Designing a minibinder against a Saccharopolyspora DUF4254 protein

The starting design was a 90-residue minibinder with two helices lying against its target, a DUF4254 domain-containing protein from Saccharopolyspora.

Target sequence: MSWTDHYQRQAAIRTVLDDAHRDPASALTTVPTPFTDRAQLLRALHYKWSQVLTGHLEAAVADSASTEDGHVQAVTAAHQRAAATCPALRALLDHHRDDPALRECLQREQQLLALTAGLAEPDEPTPEITRVGSALQQLLRSGRPEPERPRTRPFGQLRKLIPSR

Starting design: DDAEEDEEEELELFMRRIEFIIERFAKKLERRFRSQSSDDNDDDREEEIEKRVRPLRDFFERRLREYLRRRRDDDEDDDRRARRRRRRRR

Backbone model:
Amino acid sequence: MSWTDHYQRQAAIRTVLDDAHRDPASALTTVPTPFTDRAQLLRALHYKWSQVLTGHLEAAVADSASTEDGHVQAVTAAHQRAAATCPALRALLDHHRDDPALRECLQREQQLLALTAGLAEPDEPTPEITRVGSALQQLLRSGRPEPERPRTRPFGQLRKLIPSR
Amino acid sequence: DDAEEDEEEELELFMRRIEFIIERFAKKLERRFRSQSSDDNDDDREEEIEKRVRPLRDFFERRLREYLRRRRDDDEDDDRRARRRRRRRR
């Protein structure tokens, strides 16, 4: 891949993300040059997200002491920071999460999350690592922070829905 | 009301994922403690696992509370808008 192709792809991605900022659902109605189809563009978008996510994951793990024999809290916080860095990209990928073009990319991310968090080991069956990472990934998507509202604790009724100890 | 039913289903999914992650974390700790020690005192091991699980459970419970608070605020805004838009088209 030439340097010119790299810069052309970056410029096209910026255009797509500008469109997605306004409307994630319609941002991929046109596939800009140099991308040849929607699948290639989606995979490139996910790769960009993967670079942002990996950087935040590495920083969070390096900063945390492994006192709980894993990094689940650190991984969760790093994912939140990564998503806040590129909200249009995150929204676009969420909107297209069921697209077959993203299946392998999402599975690799799920495996990365599970392994980085210490919830799975590299020698476990890949489907199990993926299943663990999928559960974690879904928790990370559902709990995105609300930027404008101050923290107000929910009422105690939520304790009834979580097993008590 | 469909919104109430969807809210309960979404909450149930969120809680199931939390429990799955908590159980997974606890199992990984148990295997690690067992391999690092030949001590078979199950009560001490269970207590140590709970001590380490508690901060993680509290963390996800806090996220759940924040999610539900945000959802309640959105519902109040939607109710104001729904009164203006006539919500009889279902």
């Amino acid at each position: 891949m030439s340097w010119t192709d790299h810069y052309q792809r970056q410029a096209a991605i910026r255009t797509v993300l500008d469109d997605a900022h306004r409307d994630p659902a319609s941002a991929l109605t046109t596939v800009p040059t140099p991308f040849t189809d929607r699948a290639q563009l989606l995979r490139a978008l996910h790769y960009k997200w993967s670079q942002v996510l990996t950087g935040h994951l590495e920083a969070a793990v390096a900063d945390s002491a492994s006192t709980e024999d894993g990094h689940v809290q650190a991984v969760t916080a790093a994912h939140q920071r990564a998503a806040a860095t590129c909200p249009a990209l995150r929204a676009l990928l969420d909107h297209h999460r069921d697209d077959p073009a993203l299946r392998e990319c999402l599975q690799r991310e799920q495996q990365l999350l599970a392994l980085t968090a210490g919830l799975a080991e590299p020698d476990e069956p890949t489907p199990e690592i993926t299943r663990v990472g999928s559960a974690l990934q879904q928790l990370l998507r559902s709990g995105r922070p609300e930027p404008e509202r101050p923290r107000t604790r929910p009422f105690g009724q939520l304790r009834k829905l979580i097993p008590s100890r | 009301d469909d919104a109430e039913e969807d809210e309960e289903e979404e909450l149930e999914l969120f809680m199931r994922r939390i429990e799955f992650i908590i159980e997974r974390f606890a199992k990984k700790l148990e295997r690690r403690f067992r391999s690092q020690s030949s001590d078979d005192n199950d009560d001490d091991r269970e207590e140590e696992i709970e001590k380490r699980v508690r901060p993680l459970r509290d963390f996800f419970e806090r996220r759940l509370r924040e999610y539900l608070r945000r959802r309640r605020d959105d519902d109040e805004d939607d109710d104001r808008r729904a009164r203006r838009r006539r919500r009889r088209r279902r």

All structures here were computed, and every statement about binding rests on a prediction for the interface, not on a measurement.

The binder's first helix laid F14, R17, I18, F20 and I21 along the target helix running from R131 to S142. Further along, binder R24, F25 and K28 gathered around target loop residue L119, with R24 and K28 also pairing with nearby glutamates. From the second helix, L56, F59 and F60 rested on target V72, T76 and L139. At the edges, binder R32 and R52 formed salt bridges with target D69, and binder R70 with target E146. Each mutant was made from the best design so far, called the working design, and compared with it.

1. The R17->K + R69->E mutant looked like neither a better nor a worse binder in the prediction, and was not kept. Like the arginine before it, K17 lay against target Q138 and L139, and it also reached E148. Binder position 69 had no lasting contact in either form. The pose shifted, and binder E10 gained a salt bridge with target R144 while F14 left target S142, with no net benefit.

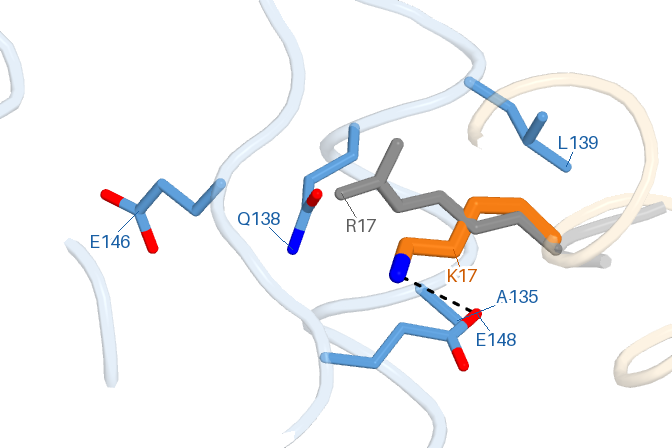
R17->K near target A135, Q138, L139, E146 and E148, with the old side chain gray, the new one orange and the target's residues blue. Dashes in these pictures mark polar contacts in a single prediction; some don't hold up in repeat predictions, and the text doesn't count them.

2. R32->L seemed to leave predicted complex formation unaffected, so the working design stood. Leucine could not keep the arginine's salt bridge with target D69 and made no stable contact of its own. Meanwhile binder F25 reached D69, and K28 hydrogen-bonded to the backbone of target G118. The salt bridge appeared dispensable, perhaps because water competes well for charges at the edge of an interface.

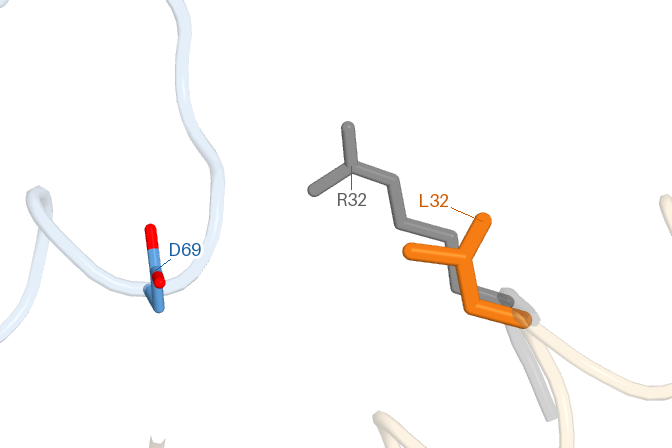
R32->L beside target D69.

3. I21->F was predicted to bind far worse and was discarded. The isoleucine had nestled among target L119, A135, L136 and L139, and the mutant could not be placed on the target reliably. Both side chains are hydrophobic, so the likely problem was shape: a rigid aromatic ring needs more room than this spot seemed to offer.

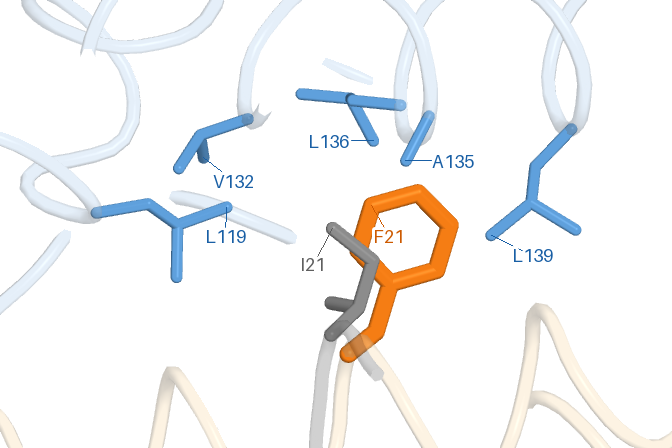
I21->F among target L119, V132, A135, L136 and L139, with the mutant laid onto the earlier design's pose.

4. The L56->E mutant was modelled as a worse binder and was dropped. Leucine had rested on target V72. In a shifted pose, glutamate still touched V72 and added Q73, while binder L29 lost target D69. A carboxylate probably paid for shedding water against a valine, and the target's acidic E68 and D69 may have added repulsion.

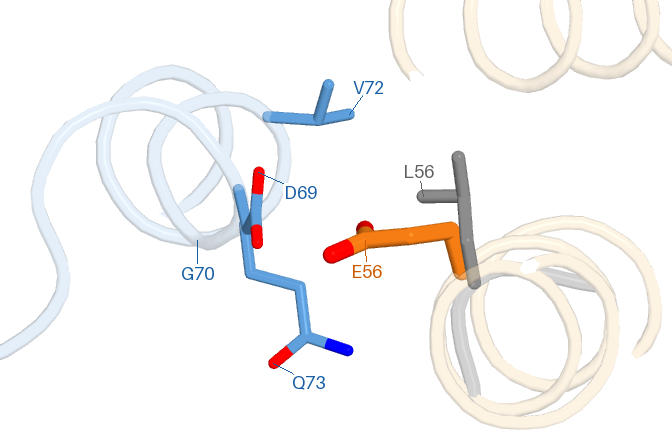
L56->E near target D69, G70, V72 and Q73, with the old binder laid onto the new pose.

5. R32->K + R69->A appeared to make no difference to computed complex formation, and neither replacement was retained. As the pose moved, K32 paired with target E68 instead of the arginine's partner, D69. Binder position 69 again stayed clear of the target. One edge salt bridge had apparently been traded for an equivalent one.

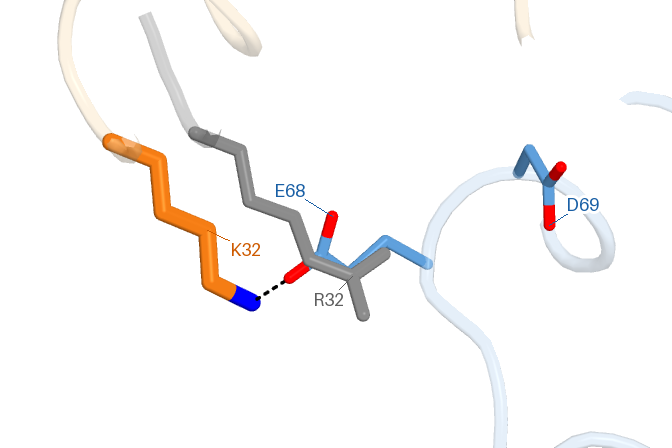
R32->K beside target E68 and D69.

6. F25->N + L56->F + F60->Y was expected to bind much more weakly and was rejected. All the original residues had touched target V72, with F25 also on L119 and F60 on L139. No dependable pose emerged for the mutant. Removing a ring, adding bulk and introducing a hydroxyl could each have disturbed this hydrophobic cluster, and their effects could not be separated.

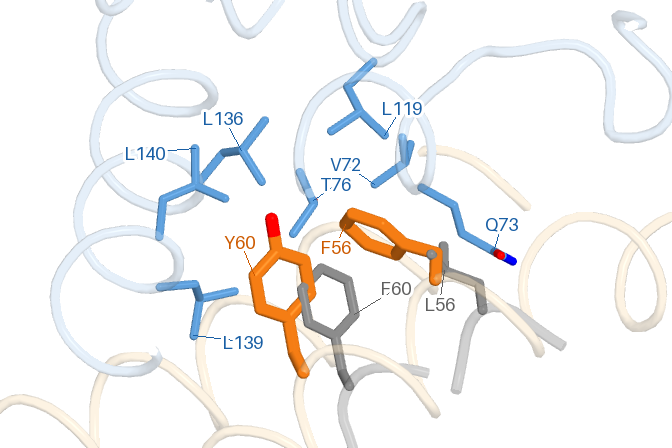
F60->Y and L56->F near target V72, Q73, T76, L119, L136, L139 and L140, with the mutant laid onto the earlier design's pose.

7. The L56->Q + E61->T + R70->K mutant looked no better and no worse in the prediction, and was set aside. In a shifted pose, Q56 kept the leucine's contact with target V72 and hydrogen-bonded to T76. Binder position 61 remained out of contact, and K70 lost the arginine's salt bridge with target E146. Glutamine resembles glutamate in size, so the comparison with mutant 4 suggested that charge was the trouble at position 56, although the accompanying replacements left some doubt.

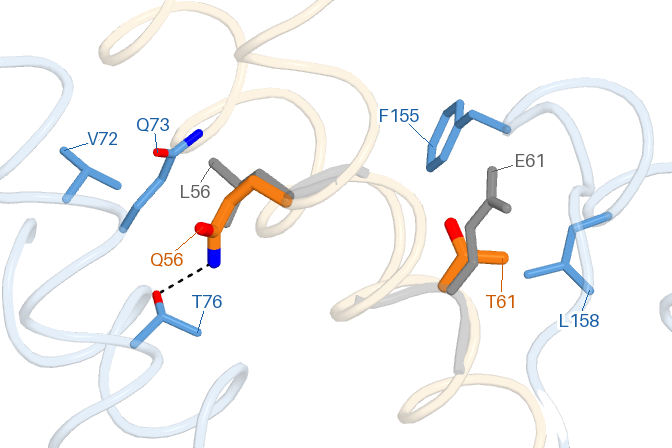
L56->Q and E61->T with target V72, Q73, T76, F155 and L158, the old binder laid onto the new pose.

8. F20->I + R32->Q seemed neutral for predicted complex formation and was not adopted. The phenylalanine had spanned target R131, V132 and A135, whereas isoleucine reached only A135. Q32 gave up the salt bridge with target D69 and merely grazed E68. The pose shifted and binder I21 lost target L139, though K28 gained a hydrogen bond to the G118 backbone. A smaller hydrophobic residue thus seemed tolerable at position 20.

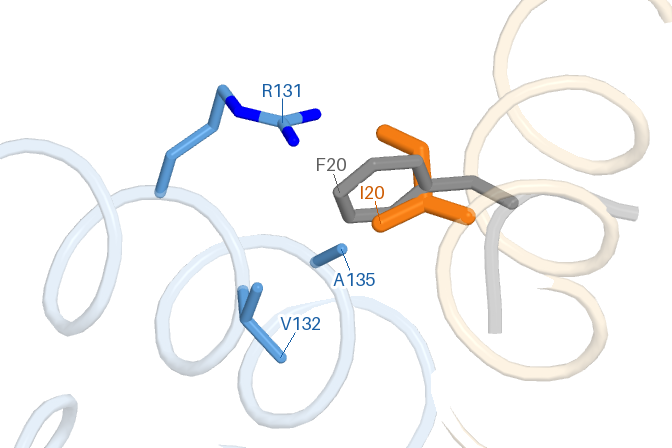
F20->I against target R131, V132 and A135.

9. Y67->I was predicted to bind better, and this mutant became the working design. The tyrosine had only brushed target S142, and the isoleucine only brushed G143. Binder F25 gained contact with target D69, but it had also done so in neutral mutants. The contacts therefore did not explain the improvement.

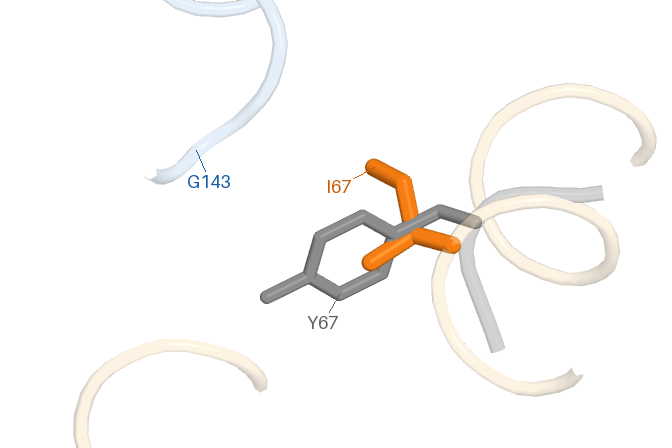
Y67->I near target G143, with the old binder laid onto the new pose.

10. The R62->H + I67->L + R71->H mutant was modelled as about equal to the working design, which stayed as it was. Binder position 62 made no lasting contact before or after, and L67 lost the faint touch on target G143. H71 met target R144 in a shifted pose, where the arginine had had no regular partner. This stretch of the second helix appeared forgiving.

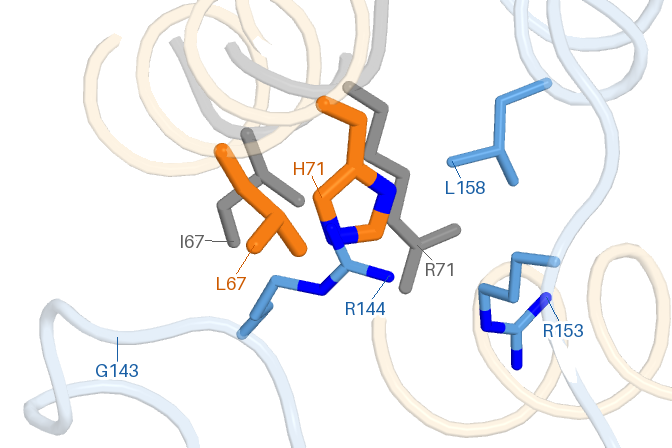
R71->H and I67->L with target G143, R144, R153 and L158, the old binder laid onto the new pose.

11. I18->V + F20->W seemed to strongly disfavor complex formation in the prediction, and both were discarded. V18 still touched target L139, and W20 kept the phenylalanine's partners R131, V132 and A135. However, the pose shifted, with binder I21 losing target L139 and F25 losing D69. The larger ring may have displaced the helix, or valine may have supported it less well. Since I21 had also lost L139 in the neutral mutant 8, the contacts hardly accounted for so large a drop.

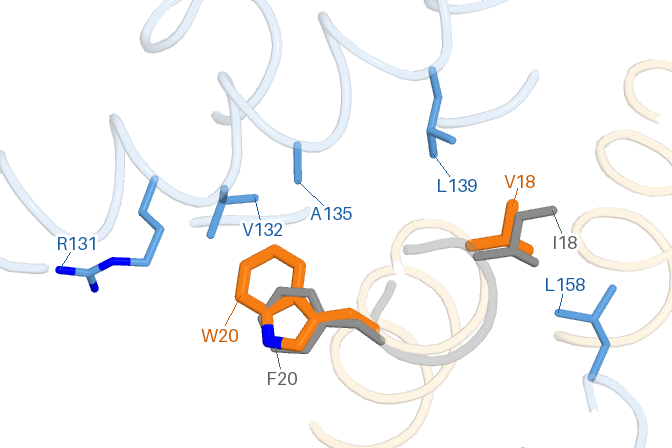
F20->W and I18->V with target R131, V132, A135, L139 and L158, the old binder laid onto the new pose.

12. D6->A was expected to bind about the same and was not carried forward. Neither side chain held a contact with the target, although the pose moved. Removing a charge outside the interface apparently mattered little.

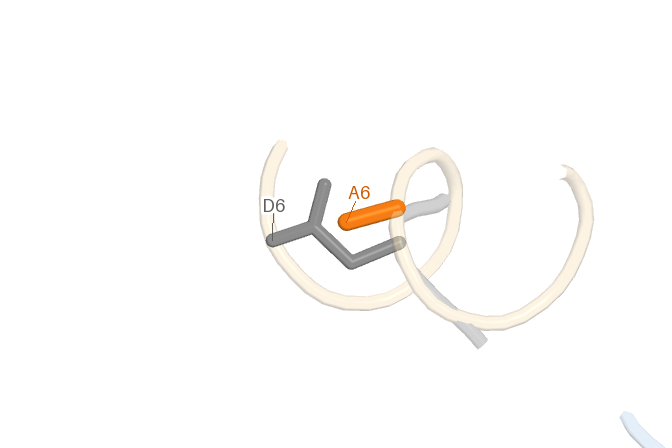
D6->A, with the old binder laid onto the new pose and no target residue close enough to be drawn.

13. The I18->M + K28->Q + D43->A mutant looked like a better binder in the prediction and took over as the working design, with I67 retained. M18 touched target L139 more lightly than isoleucine had, and binder position 43 stayed out of contact. Q28 remained on target L119 but exchanged the lysine's salt bridge with E124 for a hydrogen bond to E121. In the shifted pose, binder R32 bonded to the target's G118 backbone and paired with E121, while F59 reached Q73. A better polar fit around this loop was a plausible cause, though no single replacement could be credited.

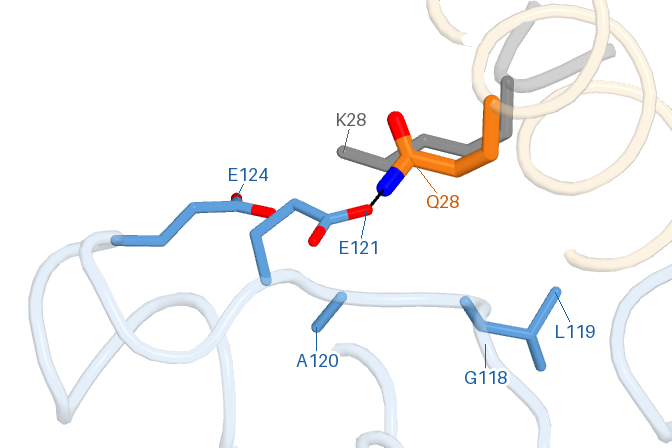
K28->Q beside target G118, L119, A120, E121 and E124.

14. F14->N + R17->A seemed to favor predicted complex formation, and both joined the working design. The phenylalanine had lain on target L139 and S142, whereas N14 hydrogen-bonded to Q138. A17 kept the arginine's partners Q138 and L139 and added A135. The pose shifted and binder M18 settled onto L139, though D74 came near the like-charged target E146. The smaller side chains may together have let the helices sit closer, but neither was tested alone.

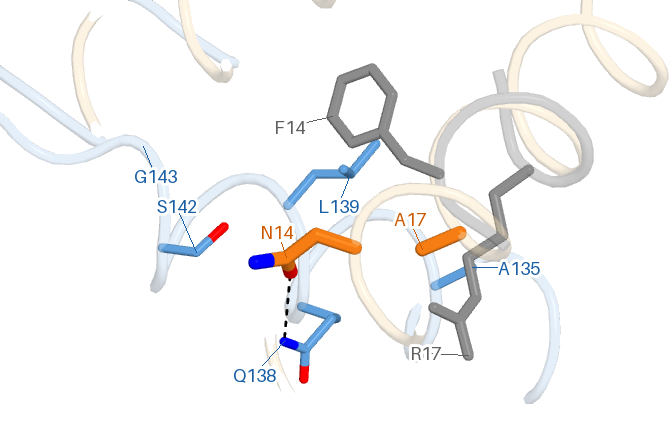
R17->A and F14->N near target A135, Q138, L139, S142 and G143.

15. L13->Y + F20->N + R63->L was predicted to bind far worse and was rejected. Y13 hydrogen-bonded to target Q138, which leucine had only skimmed. N20, however, lost V132 and A135 and scarcely reached R131, while L63 gave up the arginine's contact with target T76 for a faint one with Q80. As the pose moved, binder A17 left Q138 and M18 left L139. Losing hydrophobic cover at position 20 was a reasonable suspect, given that isoleucine had been tolerated there, but the other replacements may have contributed.

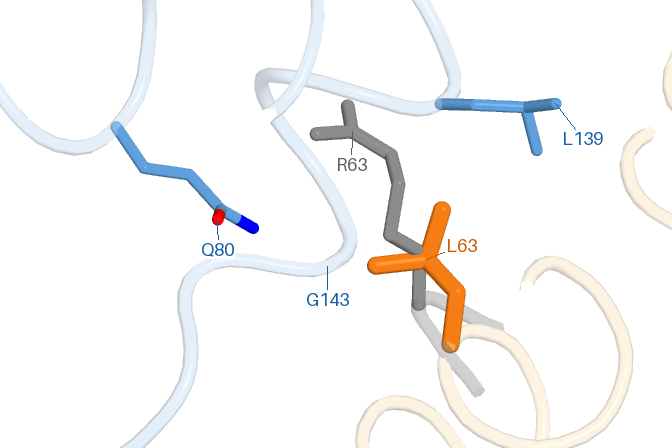
R63->L with target Q80, L139 and G143, the old binder laid onto the new pose.

The best design was mutant 14, which carried F14->N + R17->A + I18->M + K28->Q + D43->A + Y67->I. It was predicted to bind far better than the starting design, and its interface was modelled with confidence.

Final design: DDAEEDEEEELELNMRAMEFIIERFAKQLERRFRSQSSDDNDADREEEIEKRVRPLRDFFERRLREILRRRRDDDEDDDRRARRRRRRRR

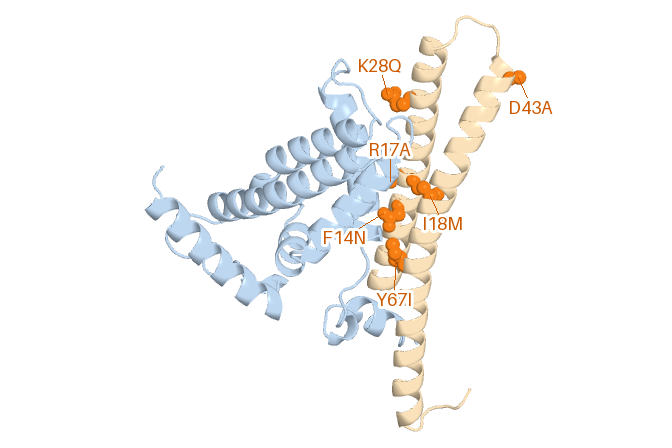
The whole final complex, with the target pale blue, the binder pale orange and the side chains that differ from the start as orange spheres.

Overall, the predictions favored a closely fitted hydrophobic center. Binder I21 sat among target L119, A135, L136 and L139, with F20 covering V132 and A135, M18 on L139, and F25, L56 and F60 around V72. Position 21 preferred isoleucine to an aromatic ring. Position 20 accepted phenylalanine or isoleucine, and position 56 leucine or neutral glutamine.

Around that center, the predictions favored small residues and hydrogen bonds: A17 against the target helix, N14 bonded to target Q138, and Q28 to E121, each gained in combination with other replacements. Binder R24, R31 and R52 supplied positive charge to the target's acidic loops, though they were never varied, and the original salt bridge from R32 seemed optional. Isoleucine was preferred to tyrosine at binder position 67, for no evident reason. The clearest things to avoid were phenylalanine at 21 and glutamate at 56. On the less direct evidence of combined replacements, the predictions also argued against tryptophan or asparagine at 20 and against remodelling positions 25, 56 and 60 together.